# Nanobody substitutions against a polyhydroxyalkanoic acid system protein

The target is a bacterial polyhydroxyalkanoic acid system protein.

Target sequence: MATINKTFQTTASAMEMRHYIDTKILPQPALKPLLEKVTWSENTLYINSKLGDGHIILRDNEVEILIELTLFGSMAKKTLESAIDKEFKQLKS

Starting nanobody, numbered sequentially along the chain: QVQLVETGGGLVQPGGSLRLSCTASGFTFSDSIMTWYRQAPGKQRELVAVINPDSSKINYTDSVRGRFTISRDNTKNMVYLQMNSLKPEDTAVYYCNVFLNSSWGQGTQVTVSS

All structures and outcomes here are computed predictions rather than experimental measurements.

## CDR3 and its neighbours

The first variant changes S to T at binder position 102, in CDR3. The serine rests against target P29 and hydrogen bonds to the backbone of target A30. Computationally, the variant binds far less favorably than the starting design, which remains the incumbent. No reliable pose emerges; threonine's extra methyl may crowd the hydrogen bond.

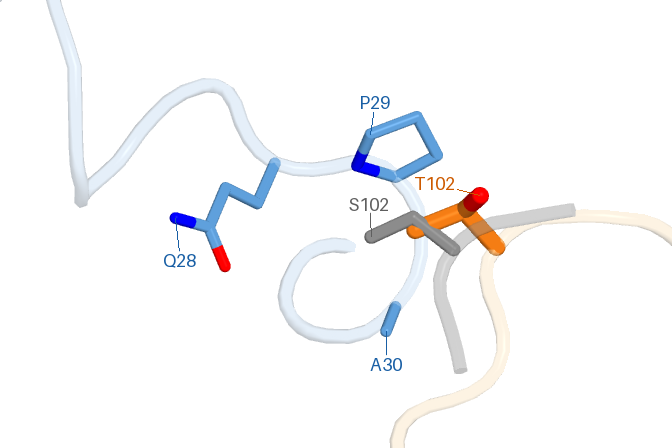
S to T at position 102, with the old side chain gray, the new one orange and target Q28, P29 and A30 blue. Throughout, dashed lines are the polar contacts of just the one model drawn; the text counts only contacts that most of the models share.

Next comes S to I at position 102, replacing the same partner of target P29 and A30. The variant is predicted to perform far worse than the incumbent. Its placement is uncertain, but isoleucine is bulkier and has no hydroxyl, suggesting that this site needs a small hydrogen-bond donor.

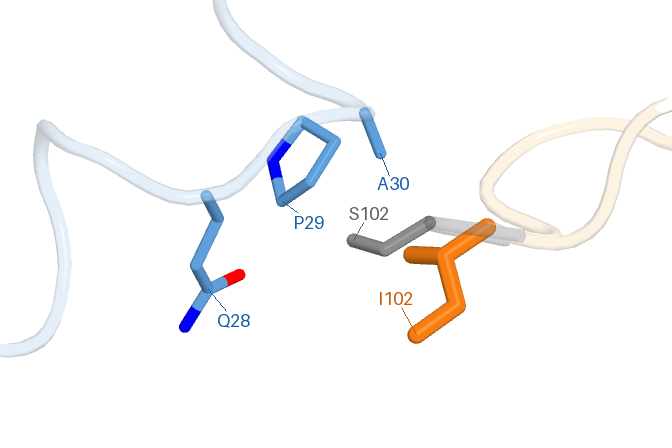
S to I at position 102, beside target Q28, P29 and A30.

Three substitutions arrive together: K to H at position 57, F to N at 99 and S to P at 102. On the target, K57 meets M75, F99 meets L51, A76 and T79, and S102 bonds to A30. This binder is expected to be much looser than the incumbent. It finds no dependable pose, and although losing S102 could suffice, the effects cannot be separated.

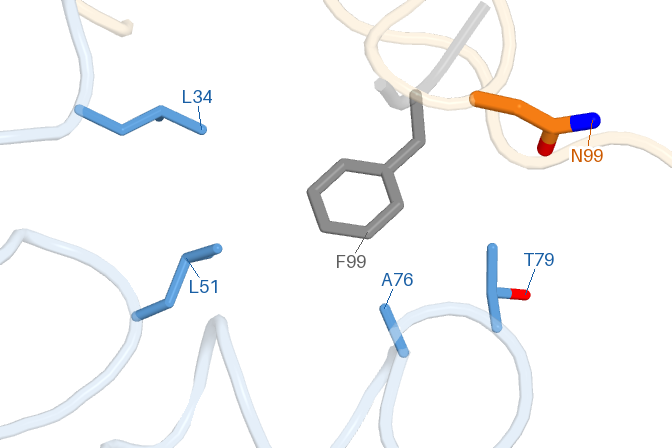
F to N at position 99, overlaid on the earlier pose with target L34, L51, A76 and T79.

F to L at position 99 removes the ring lying against target L51, A76 and T79. With leucine in place, predicted affinity is higher, and this variant becomes the incumbent. L99 only grazes target A76, and binder N59 loses target L71. The contacts do not explain the gain; perhaps a smaller hydrophobic residue lets CDR3 settle more easily.

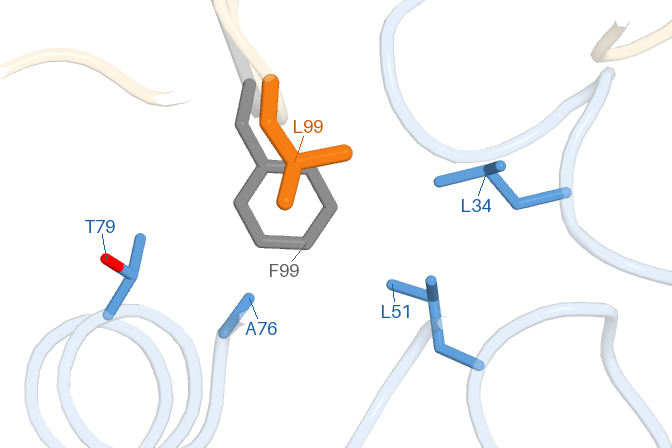
F to L at position 99, among target L34, L51, A76 and T79.

## CDR2 and CDR3 together

This variant combines N to R at position 52, I to S at 58 and S to T at 102. N52 and I58 skim target M75, while S102 holds target P29 and A30. The computed verdict is greatly worsened binding. R52 now leans on target M75 and binder R45 on target P33, but T102 loses the hydrogen bond and scarcely reaches its partners. Threonine is the likely cause, given its effect alone.

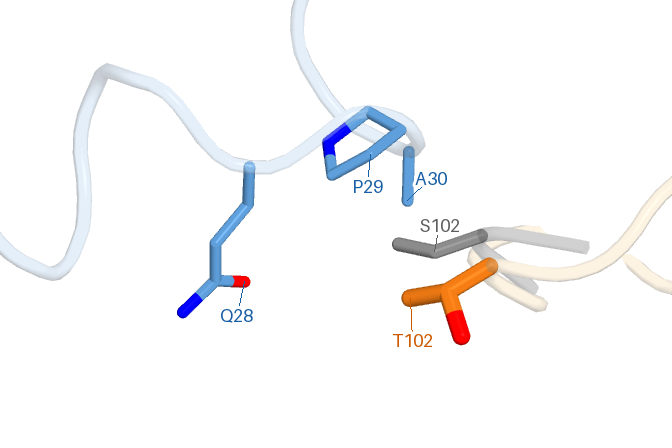
S to T at position 102, near target Q28, P29 and A30.

Here V to A at position 50, L to F at 99 and S to I at 102 are examined. V50 contacts target F72 and M75, L99 grazes target A76, and S102 bonds to target A30. Modelled binding is sharply diminished. No pose is trustworthy, but both CDR3 substitutions are already disfavored individually, so alanine's part is unknown.

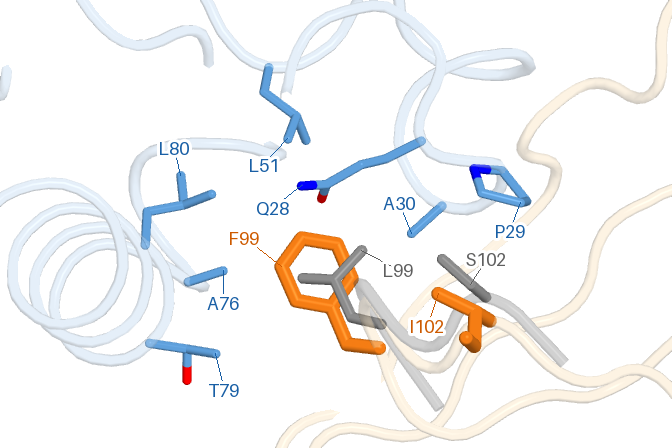
L to F at position 99 and S to I at 102, with target P29, A30, L51, A76 and T79.

L to A at position 99, N to S at 101 and S to A at 102 trim CDR3. L99 lightly touches target A76, and N101 brushes target A30, the hydrogen-bond partner of S102. Computationally, this binder compares very unfavorably with the incumbent. Its pose is unresolved; the missing hydroxyl at 102 is one plausible cause.

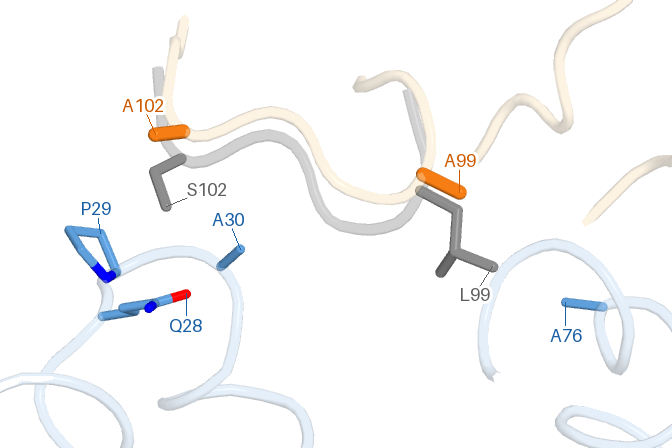
S to A at position 102 and L to A at 99, overlaid on the earlier pose with target P29, A30 and A76.

N to D at position 52 replaces an amide that just reaches target M75. The variant is predicted to perform worse than the incumbent. Aspartate keeps the same faint contact, so packing offers no explanation. A negative charge may be unwelcome beside this nonpolar patch.

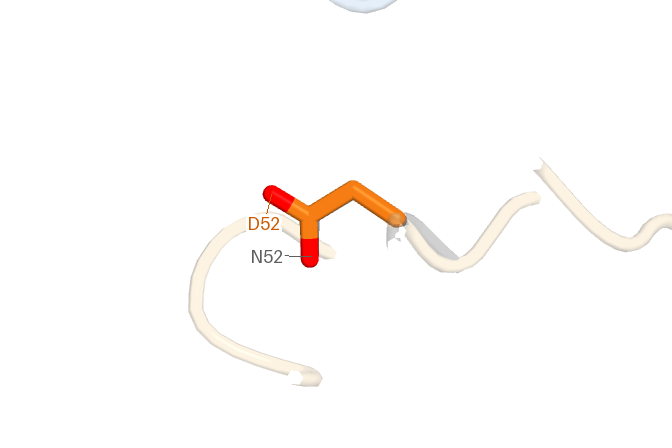
N to D at position 52, with no target residue near enough to draw.

The next variant carries I to L at position 58, N to T at 59 and S to Y at 102. I58 skims target M75, N59 meets target F72, and S102 engages target P29 and A30. The binder is expected to be far looser than the incumbent. It cannot be placed reliably; tyrosine is probably too large for the serine's site, though it is not tested alone.

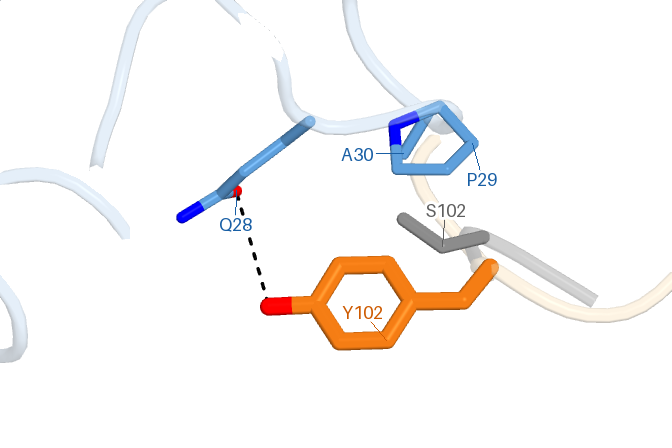
S to Y at position 102, beside target Q28, P29 and A30.

## CDR2 and the target helix around F72

N to V at position 59 exchanges a polar neighbour of target F72 for a nonpolar one. Once valine is in the sequence, predicted affinity rises, and the substitution is carried forward. V59 contacts both target L71 and F72, while binder L99 gains F72 and binder L47 loses target L34. Valine plausibly suits this greasy helix face.

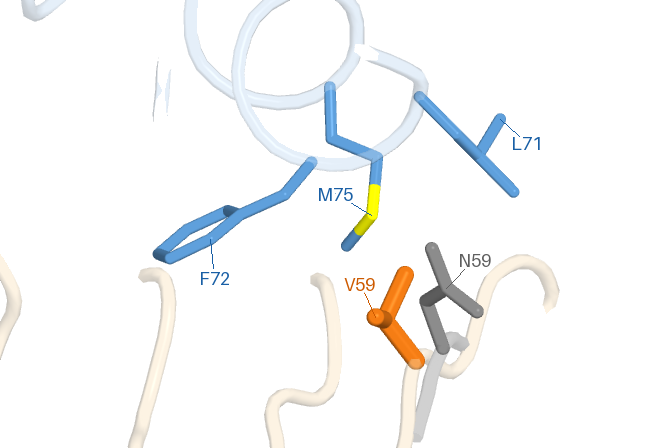
N to V at position 59, with target L71, F72 and M75.

V to W at position 50 is paired with N to H at 52. V50 sits against target F72, and N52 at the fringe of target M75. The predicted verdict is much worse binding. No credible pose results. A rigid indole may not fit against the helix, but histidine could also contribute.

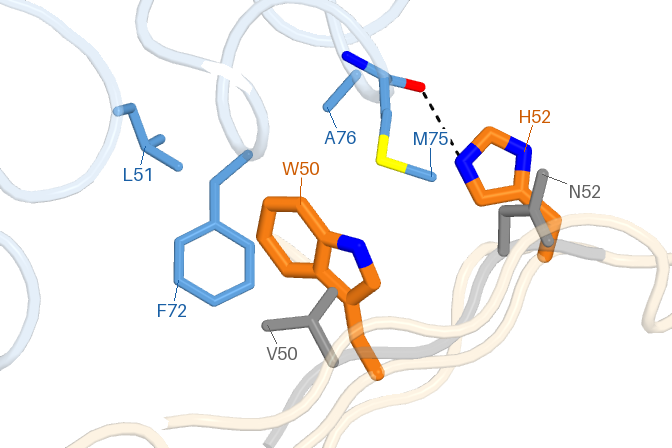
V to W at position 50 and N to H at 52, with target L51, F72, M75 and A76.

Here the pair is V to M at position 50 and I to A at 58. V50 contacts target F72, whereas I58 has no persistent partner. Modelled binding is enhanced, and both substitutions enter the incumbent. M50 spans target F72 and M75, and A58 makes no lasting contact. Binder L47 regains target L34 and binder N52 closes on M75, while binder L99 leaves F72. Flexible methionine may fill the space well, although neither substitution is isolated.

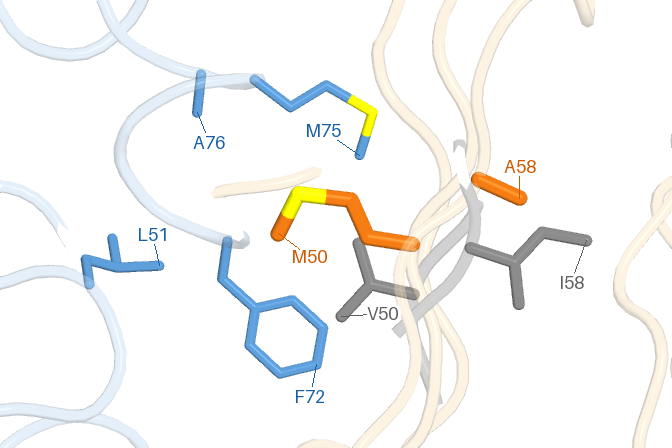
V to M at position 50 and I to A at 58, with target L51, F72, M75 and A76.

## The loops facing target M75 to L80

L to N at position 99 replaces a side chain in light contact with target A76 and T79. Computationally, the variant binds less favorably than the incumbent. N99 only brushes T79, binder S102 loses its hydrogen bond to target A30, and binder W104 leaves target P33. A hydrophobic residue here may help position the rest of the loop.

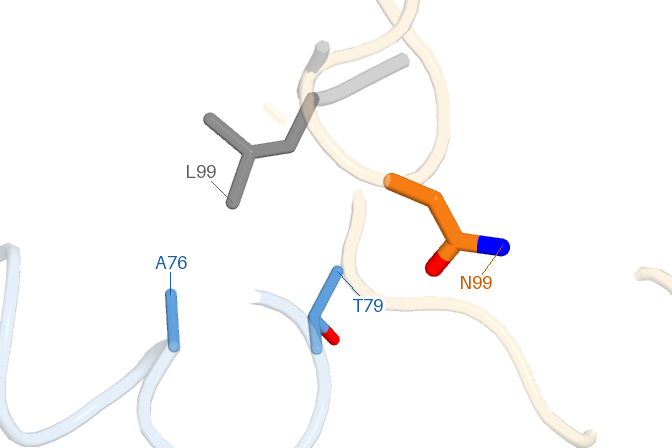
L to N at position 99, near target A76 and T79.

N to S at position 52 shortens a residue that now rests on target M75. The variant is predicted to perform on par with the incumbent, which stays. Serine hardly reaches M75, suggesting that this contact contributes little.

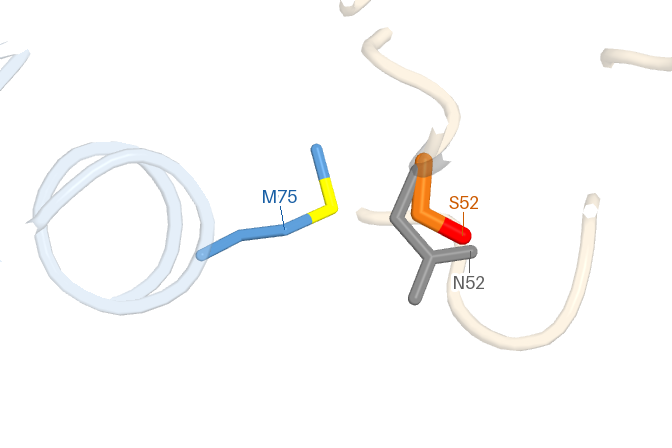
N to S at position 52, beside target M75.

N to R at position 52 gives that same neighbour of target M75 length and positive charge. Expected binding is about level with the incumbent, so N52 is retained. Arginine maintains the M75 contact. The position seems tolerant of size, which points to negative charge as aspartate's problem.

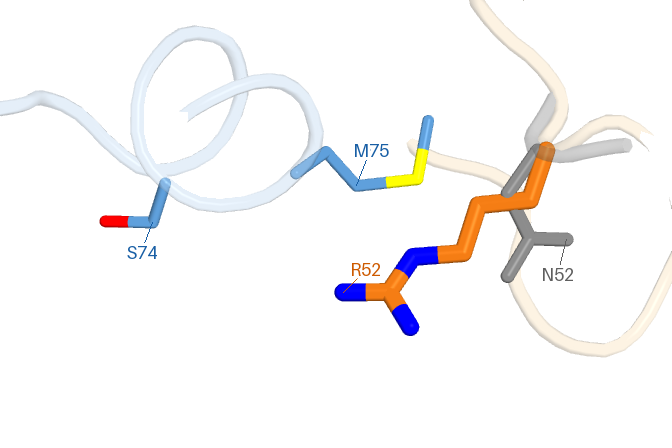
N to R at position 52, beside target S74 and M75.

S to G at position 55, V to N at 59 and L to I at 99 come together. S55 has no regular target contact, V59 meets target L71, F72 and M75, and L99 skims target A76 and T79. Predicted affinity is higher, and all three are carried forward. G55 stays clear of the target, N59 keeps L71 and F72, and I99 grazes target L34 and T79. Binder L100 gains T79, while binder N52 loses its packing with M75. The loops may sit more favorably, but no single substitution can take the credit.

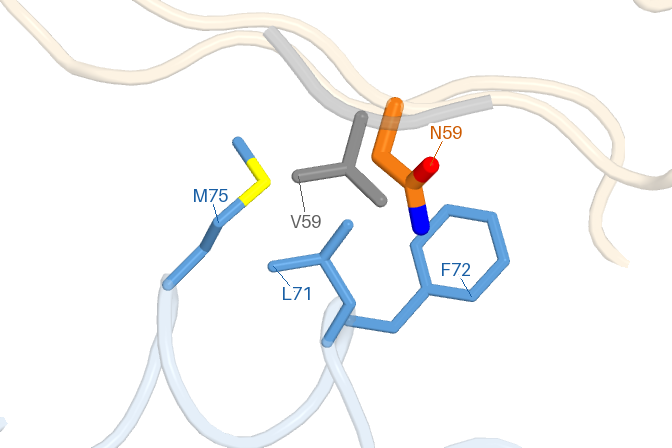
V to N at position 59, with target L71, F72 and M75.

I to P at position 99 replaces a residue at the edge of target L34 and T79. The computed verdict is severely worsened binding. Proline still brushes T79, and so small a contact change does not explain the drop. Its constrained backbone may distort CDR3.

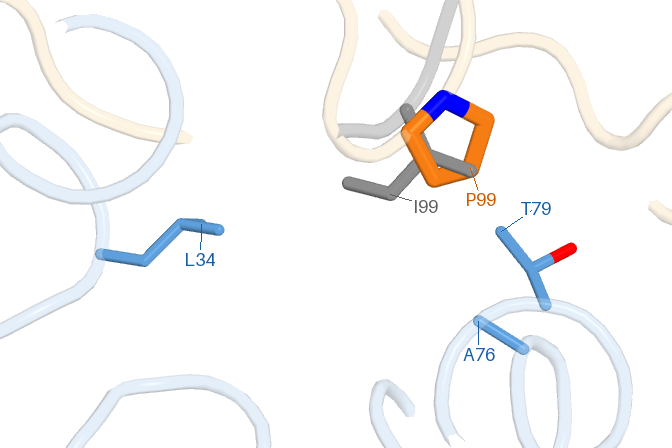
I to P at position 99, with target L34, A76 and T79.

Here I to F at position 51 and L to V at 100 are examined. I51 skims target M75, and L100 nestles against target T79 and L80. Modelled binding is greatly diminished. F51 remains marginal, V100 only grazes target A30, T79 and L80, and binder S102 loses its hydrogen bond. Valine is probably too short, though an effect of F51 cannot be excluded.

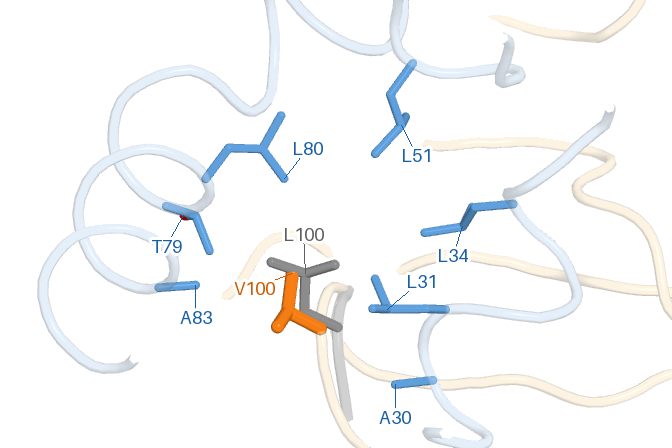
L to V at position 100, among target A30, L31, L34, T79, L80 and A83.

I to K at position 99 puts a charge where isoleucine lightly meets target L34 and T79. Computationally, this binder fares far worse than the incumbent. No convincing pose appears; burying lysine beside this largely nonpolar surface is likely costly.

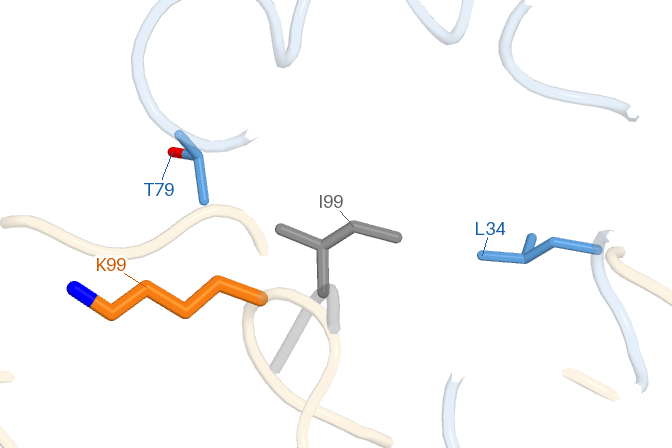
I to K at position 99, overlaid on the earlier pose with target L34 and T79.

## The whole interface

The best design carries V to M at position 50, S to G at 55, I to A at 58 and F to I at 99, with position 59 back at asparagine. It is predicted to bind far better than the start, and its interface is modelled with confidence.

Final sequence: QVQLVETGGGLVQPGGSLRLSCTASGFTFSDSIMTWYRQAPGKQRELVAMINPDGSKANYTDSVRGRFTISRDNTKNMVYLQMNSLKPEDTAVYYCNVILNSSWGQGTQVTVSS

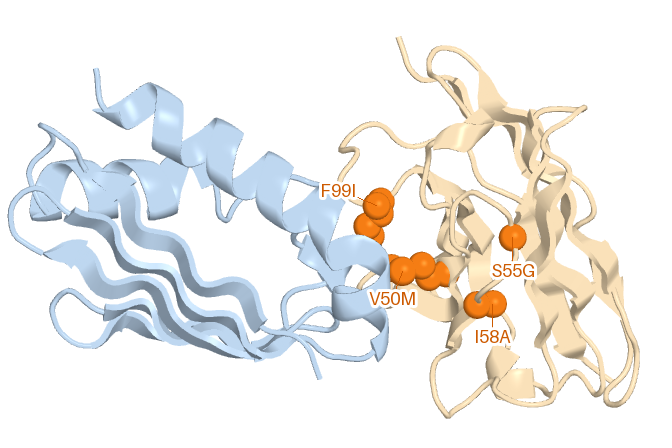
The final complex, with the target pale blue, the binder pale orange and side chains that differ from the start as orange spheres.

The predictions favor a binder that covers the target's nonpolar helical surfaces and hydrogen bonds to its backbone. In CDR3, they favor serine at 102 for target A30, leucine at 100 against target T79 and L80, and a medium aliphatic residue, leucine or isoleucine, at 99.

In CDR2, the favored designs place flexible, hydrophobic M50 against target F72 and M75, and compact valine or asparagine at 59 against target L71 and F72. Position 52 accepts asparagine, serine or arginine.

Untested binder residues complete the interface. I33 meets target A76, Q44 bonds to the backbone of target K32, and Y37, R45, L47, T61 and W104 together cover target P33, L34 and F72.

The predictions argue against replacing S102, even with threonine, against asparagine, lysine or proline at 99, and against aspartate at 52. Less certainly, since these appear only in combinations, they disfavor valine at 100 and tryptophan at 50.